Nanobody substitutions against a Methylobacterium DUF2442 protein

A tyrosine on a strand is the only aromatic residue in the site considered here, among helices and loops of a DUF2442 domain-containing protein from Methylobacterium. All structures and binding effects below came from computation, with nothing measured.

Target sequence: MDEEDYALATARGQARANEPRAVGARYLSVPDTLVVTLSTGMELHVPVARIEGLAQAAAEDLHEIEVSPAGTGLHFPRLDADVYVPGLLAGITGSARWMARLPAAQAPAA

Starting nanobody: QVQLVESGGGLVQAGGSLRLSCAASGLTLSSLDVGWFRQAPGKEREFVAAIAIDGSTDYADSVKGRFTISRDNSKNTQYLQMNSLKPEDTAVYYCAAWSFFPSDLEGFLVYWGQGTQVTVSS

The two are predicted to dock like this:
Amino acid sequence: MDEEDYALATARGQARANEPRAVGARYLSVPDTLVVTLSTGMELHVPVARIEGLAQAAAEDLHEIEVSPAGTGLHFPRLDADVYVPGLLAGITGSARWMARLPAAQAPAA
Amino acid sequence: QVQLVESGGGLVQAGGSLRLSCAASGLTLSSLDVGWFRQAPGKEREFVAAIAIDGSTDYADSVKGRFTISRDNSKNTQYLQMNSLKPEDTAVYYCAAWSFFPSDLEGFLVYWGQGTQVTVSS
Repeated sequence: MDEEDYALATARGQARANEPRAVGARYLSVPDTLVVTLSTGMELHVPVARIEGLAQAAAEDLHEIEVSPAGTGLHFPRLDADVYVPGLLAGITGSARWMARLPAAQAPAA
Repeated sequence: QVQLVESGGGLVQAGGSLRLSCAASGLTLSSLDVGWFRQAPGKEREFVAAIAIDGSTDYADSVKGRFTISRDNSKNTQYLQMNSLKPEDTAVYYCAAWSFFPSDLEGFLVYWGQGTQVTVSS
């Protein structure tokens, strides 16, 4: 029941005006995590190792992050790399080939 | 308005087969990465199968040789053929379509279907 409601909300809200937007972002070298502050006041924590384009970056190149005006993109100027925030919210962190090679998602109970 | 609608789930005995469909409207599947993920009770959502934009396919090790993903561009629909089903395959199956590294920022998108239950009894 609750999972059906979650799936429907995700499908309806992707890349939409009422979807949470990034208002800030920072990198924590311990535990190697991208932290995105959302317009709802919540934080999204994503291990960098799961994000295509960031997973093999040096930590010094991850600290400088620009949030797009609409809050849908994060730009890492030192890498010239972009991360799409609605993708992070939906659990998509790379191309189909990247996703196929990821280990099973982090397992703590949600 | 974009929609991904799964169908074809249900109850099946171990060793049986099911074919899932995911019909898309409001977007063109042939220009995206498309695939299937599943989530069993008490487990994390896991990758099952995908077709990349270039047409190549990938499968999770646990389903390789038993499941086949395909796409019919004329019907804007992707399919997951599931053979030799096991009780471990019991899950809600979600189709997905996404673009992660588009040619411009307007090309970034991620959509999920609502999910369809697959139950495999022993």

Numbering is sequential along each chain and follows no antibody scheme. Every substitution was in the nanobody, and each candidate was compared with the parent sequence, meaning the best design up to then. The first parent could not be placed on the target with confidence.

1. p.Asp33Gly/p.Phe100Tyr was inferior by the score. It removed an acidic side chain from CDR1 and added a hydroxyl to a CDR3 ring. Neither parent nor candidate had a reliable binding mode, so contacts could not explain the difference.

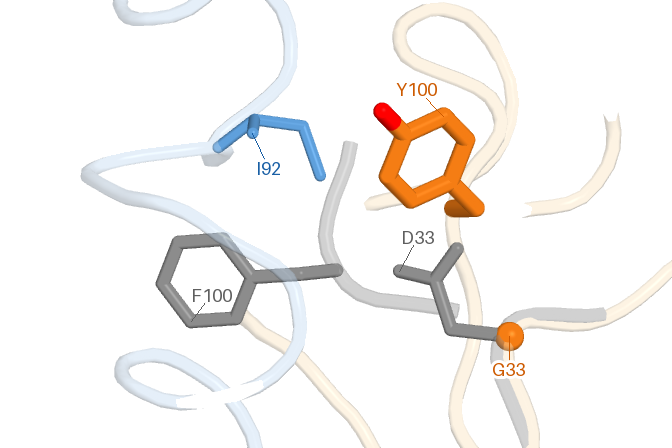
p.Asp33Gly/p.Phe100Tyr near target Ile92, with old side chains in gray, new ones in orange and target residues in blue, as in all close-ups. Dashes in these pictures mark polar contacts in a single prediction; some don't hold up in repeat predictions, and the text doesn't count them.

2. p.Leu105Tyr/p.Val110Leu, both in CDR3, was predicted to improve binding and became the parent sequence. A credible complex now appeared. Tyr105 lay against target Ser68, Gly73 and Asp82, with its backbone hydrogen bonded to Asp82, while Leu110 met target Ile92. Leucine's extra reach may have suited that nonpolar neighbour, but neither substitution was tested alone.

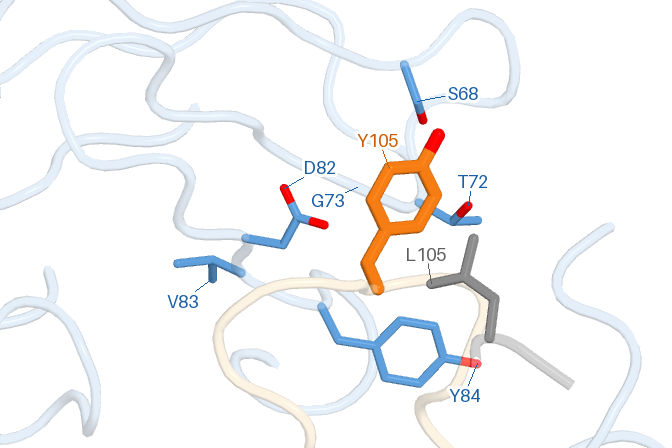
p.Leu105Tyr with target Ser68, Gly73, Asp82 and Tyr84.

3. p.Asp33Glu/p.Tyr105Glu/p.Leu110Gly came out far behind in the prediction, with no dependable placement. In the parent, Asp33 had touched target Ala96 and hydrogen bonded to its backbone. Lengthening that side chain, putting an acid near target Asp82 and deleting the leucine beside target Ile92 were all plausible causes.

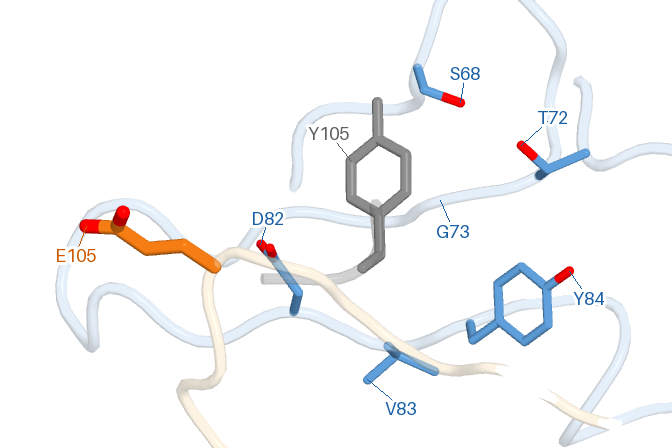
p.Tyr105Glu with target Ser68, Gly73 and Asp82.

4. p.Ile53Arg/p.Asp58Tyr/p.Phe100Trp outperformed the parent in silico, and all three were carried forward. In CDR2, Asp58 had reached only target Ala100, whereas Tyr58 covered Ala96, Arg97 and Ala100, a helical face that seemed suited to a broad ring. Trp100 kept phenylalanine's contacts with target Glu52, Thr93 and Gly94 but not Ser95. Position 53 made no lasting contact either way. The wider coverage by Tyr58 was the clearest gain, though its effect was not isolated.

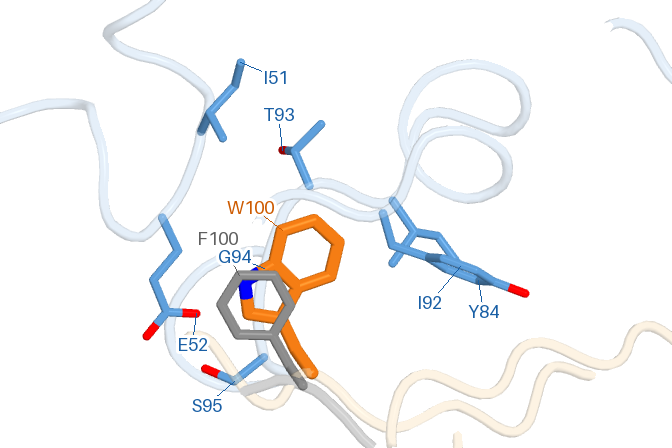
p.Phe100Trp with target Glu52, Thr93, Gly94 and Ser95.

5. For p.Tyr58Asn/p.Tyr59Lys, the predicted effect was negative. Asn58 retained only target Ala100, which Lys59 grazed where Tyr59 had made no stable contact. The nanobody shifted and its Trp100 picked up target Ile92 and Ser95, apparently too little to make up for the uncovered helix.

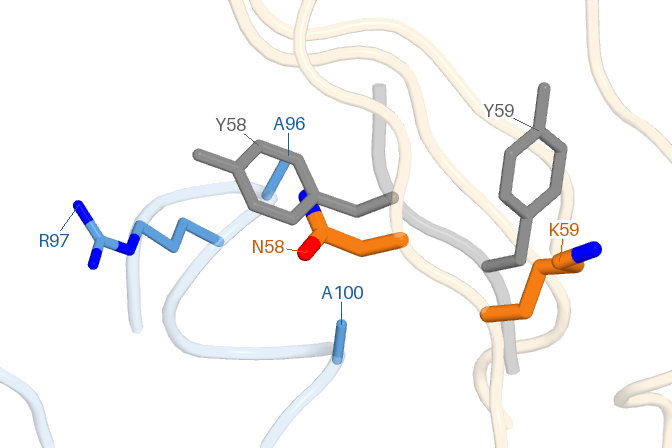
p.Tyr58Asn/p.Tyr59Lys with target Ala96, Arg97 and Ala100.

6. p.Tyr58Phe/p.Trp98Phe/p.Leu110Tyr was predicted to impair binding severely, leaving no trustworthy complex. Trp98 in CDR3 had rested on target Ile92, Ser95 and Ala96 and hydrogen bonded to the Gly94 backbone. Phenylalanine lacks the ring NH for such a bond, making this a likely culprit. The loss of the Tyr58 hydroxyl or the added bulk at 110 could also have contributed.

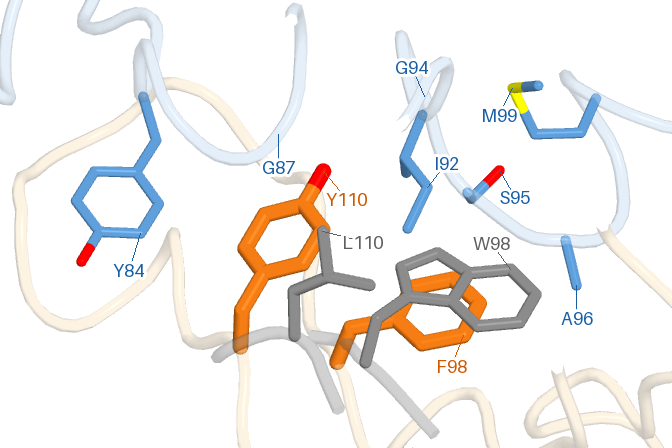
p.Trp98Phe/p.Leu110Tyr with target Tyr84, Ile92, Gly94 and Ala96.

7. p.Asp104Asn/p.Glu106Ile/p.Leu110Trp underperformed badly in silico and could not be placed reliably. Asp104 had bonded to target Asp82 through its backbone, which asparagine shares, and Glu106 had no persistent partner. Leu110 had lightly brushed target Tyr84, Pro86, Gly87, Ala90 and Ile92, so tryptophan may have been too large for that space.

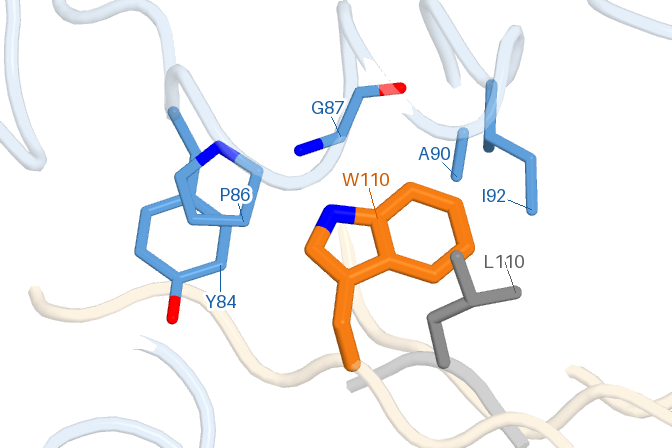
p.Leu110Trp with target Tyr84, Pro86, Gly87, Ala90 and Ile92.

8. p.Tyr59Ala/p.Tyr105Asn came out about level in the prediction, and the parent was kept. Asn105 gave up tyrosine's contacts with target Ser68, Gly73 and Asp82, while Ala59 just reached target Ala100. As the nanobody moved, Phe101 replaced Trp100 against target Glu52, and Pro102 and Asp104 lost their backbone bonds to target Asp82. That so much could go at no clear cost suggested that neither the ring at 105 nor those bonds were essential.

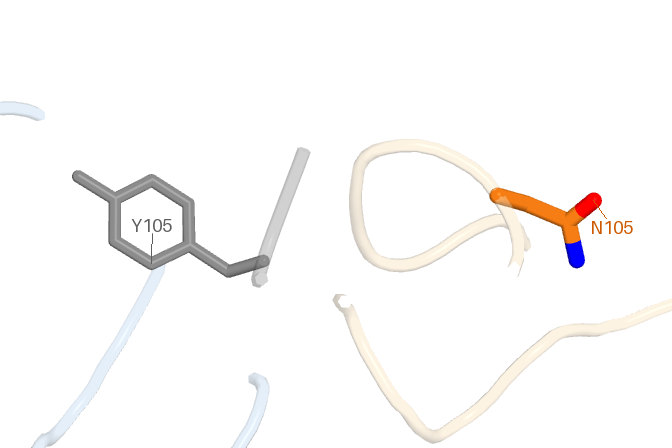
p.Tyr105Asn, with no target residue near enough to be drawn.

9. p.Tyr59Lys/p.Trp98Met/p.Tyr105His was far inferior by the score, with no convincing binding mode. Earlier candidates had stayed in place with Lys59 or without Tyr105, so suspicion fell on Met98. Methionine is hydrophobic, but offers neither tryptophan's flat surface nor a side-chain donor for the target Gly94 backbone.

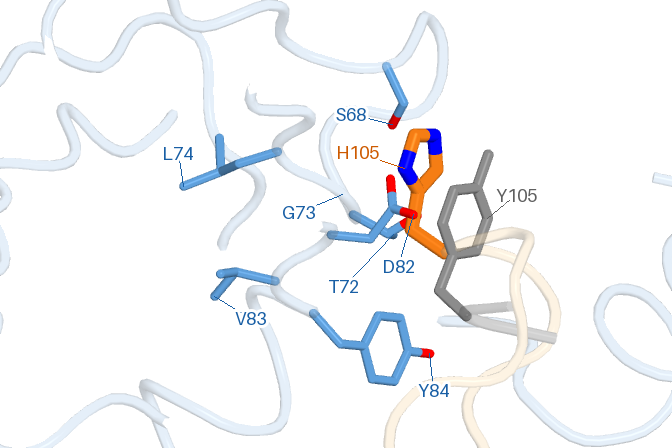
p.Tyr105His with target Ser68, Gly73 and Asp82.

10. p.Tyr58Phe/p.Tyr59Trp/p.Phe108Arg came out behind in the prediction. Phe58 preserved tyrosine's helix contacts, and Trp59 only skimmed target Ala100. In CDR3, Phe108 had lain on target Asp82, Val83 and Tyr84. Arg108 instead formed a salt bridge with target Glu19 but pressed against the like-charged Arg16, which may have offset the benefit. In the shifted complex, Trp100 and Phe101 gained interactions with target Glu52 and Tyr105 bonded to target Thr72, while the backbone bonds from Pro102 and Asp104 to target Asp82 disappeared.

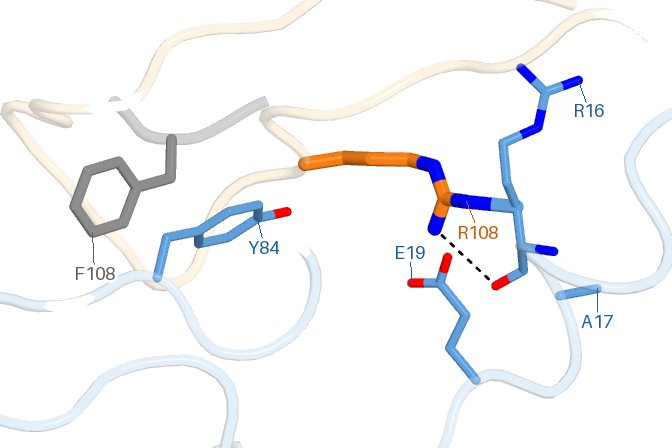
p.Phe108Arg with target Arg16, Glu19 and Tyr84.

11. The predicted effect of p.Tyr58Asp/p.Trp100Phe/p.Tyr105Leu was strongly negative. All three restored starting residues. Asp58 lost target Ala96 and Arg97, Leu105 lost target Ser68, and Phe100 touched the same residues as tryptophan. Reduced helix coverage was a reasonable suspect, though the contacts did not fully explain the size of the drop.

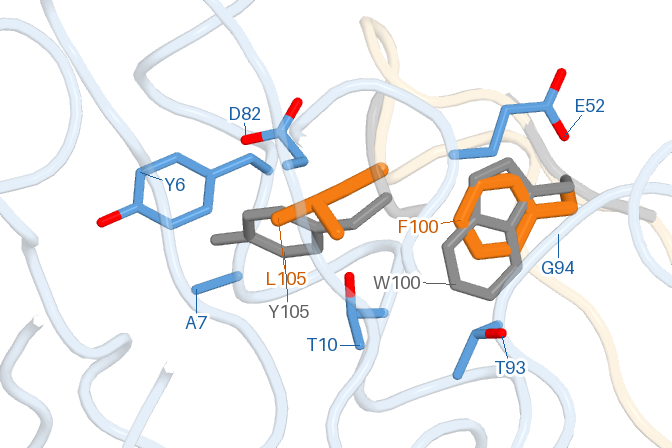
p.Trp100Phe/p.Tyr105Leu with target Glu52, Asp82, Thr93 and Gly94.

12. p.Tyr58Glu/p.Trp100Leu/p.Glu106Val was predicted to impair binding greatly. Glu58 formed a salt bridge with target Arg97 but left Ala96. Leu100 traded target Glu52 for Tyr84 and Ile92, and Val106, like glutamate, had no regular contact. The nanobody shifted, parting Trp98 from target Ser95 and breaking the Pro102 and Asp104 bonds to target Asp82. The new charge pair seemingly could not compensate for losing two aromatic side chains.

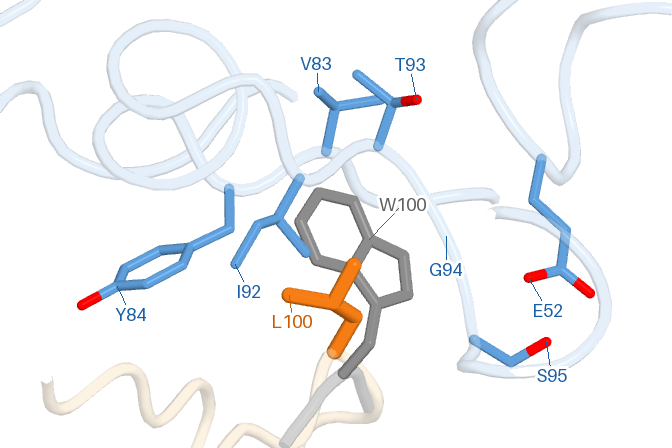
p.Trp100Leu with target Glu52, Tyr84, Ile92 and Thr93.

13. p.Ala50Glu/p.Ser103Gln/p.Phe108Ile fell far behind in the prediction and had no reliable placement. Ala50 in CDR2 had sat against target Ala96, where a long, charged side chain would probably fit poorly. Ser103 had scarcely reached target Asp82, while Phe108 had covered the strand from there to Tyr84. The three effects could not be separated.

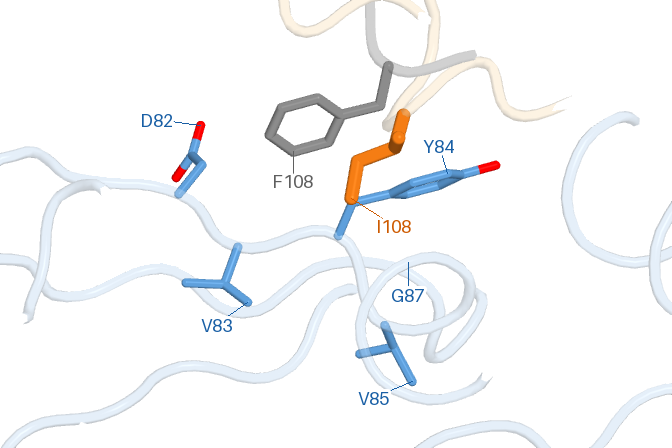
p.Phe108Ile with target Asp82, Val83 and Tyr84.

14. p.Glu106Tyr/p.Phe108Val underperformed by a wide margin in silico. Position 106 still found no steady partner, and Val108 kept only Tyr84 of the target strand. Asp104 also lost its backbone bond to target Asp82, and Tyr105 left target Ser68. Valine appeared to surrender packing without supplying another interaction.

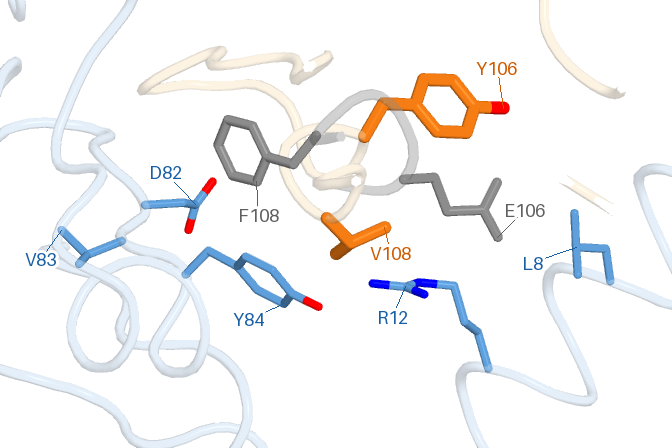
p.Glu106Tyr/p.Phe108Val with target Asp82, Val83 and Tyr84.

15. p.Tyr58Asp/p.Trp100Leu was markedly inferior by the score, and no confident complex remained. It removed the rings that had covered the target helix at Ala96 and the target loop at Thr93 and Gly94. Together with candidate 12, this suggested that at least one of those rings mattered considerably.

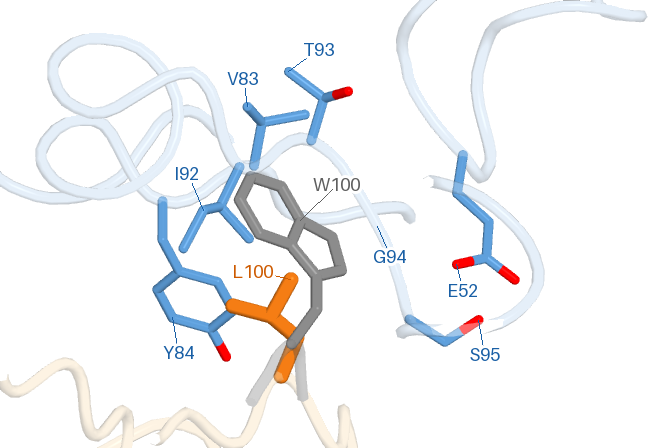
p.Trp100Leu with target Glu52, Thr93 and Gly94.

16. p.Ser99Pro/p.Tyr105Leu/p.Phe108Asp was far superior by the score and became the parent sequence. Pro99 met target Tyr84, where serine had made no lasting contact, and may have stiffened CDR3. Leu105 lay along target Asp82, Val83 and Tyr84, the stretch Phe108 had covered, and its backbone bonded to target Thr72. Asp108 moved against target Arg16 and formed a salt bridge with Arg21, although the like-charged Glu19 was close. In the shifted complex, Glu106 bonded to target Ser68 and touched Pro69, target Ser95 passed from Trp98 to Trp100, and the Pro102 and Asp104 bonds to target Asp82 were lost. Leu105 had also been in candidate 11, so the gain probably depended on the rearranged loop, with no single substitution shown to be responsible.

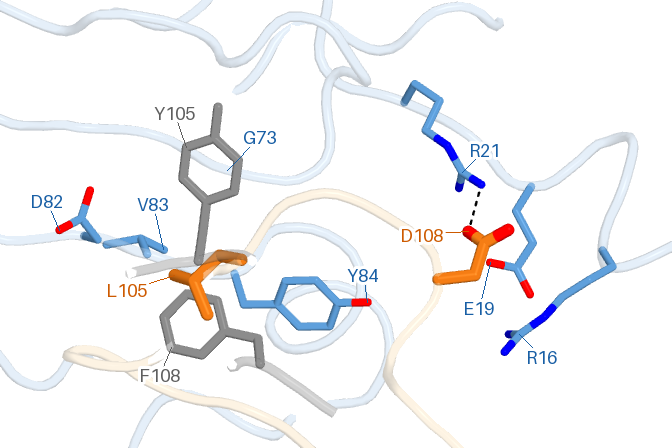
p.Tyr105Leu/p.Phe108Asp with target Arg16, Glu19, Arg21 and Tyr84.

Candidate 16 was the best overall, far ahead of the start in the prediction and with a confidently modelled interface.

Its sequence: QVQLVESGGGLVQAGGSLRLSCAASGLTLSSLDVGWFRQAPGKEREFVAAIARDGSTYYADSVKGRFTISRDNSKNTQYLQMNSLKPEDTAVYYCAAWPWFPSDLEGDLLYWGQGTQVTVSS

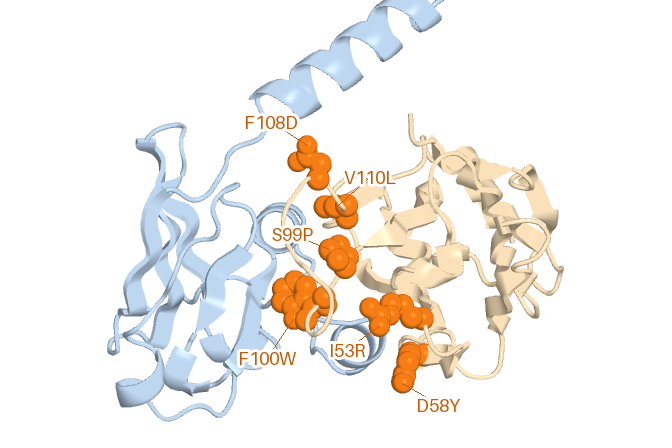
The whole final complex, with the target pale blue, the nanobody pale orange and side chains differing from the start as orange spheres.

The predictions favored a binder that wrapped CDR3 around target Tyr84. Pro99, Trp100 and Leu105 supplied nonpolar packing there, and the backbone at 107, 109 and 110 supplied hydrogen bonds. Nearby, they favored acidic side chains at 106, toward target Ser68, and at 108, toward target Arg21.

On the neighbouring target loop and helix, they favored Trp98 for its packing and its bond to Gly94, and a broad ring at 58 over Ala96 to Ala100. Small Ala50 and hydrogen-bonding Asp33 also met target Ala96. Framework Phe37 and Trp112 covered target Ile92, and framework Phe47 covered target Met99 and Ala100.

Since substitutions always came in groups, the cautions are inferences. The predictions disfavored candidates that replaced Trp98 or Trp100, put a smaller polar residue at 58, introduced a charge at 50, placed arginine or a branched aliphatic residue at 108, or exchanged Leu110 for glycine or an aromatic ring.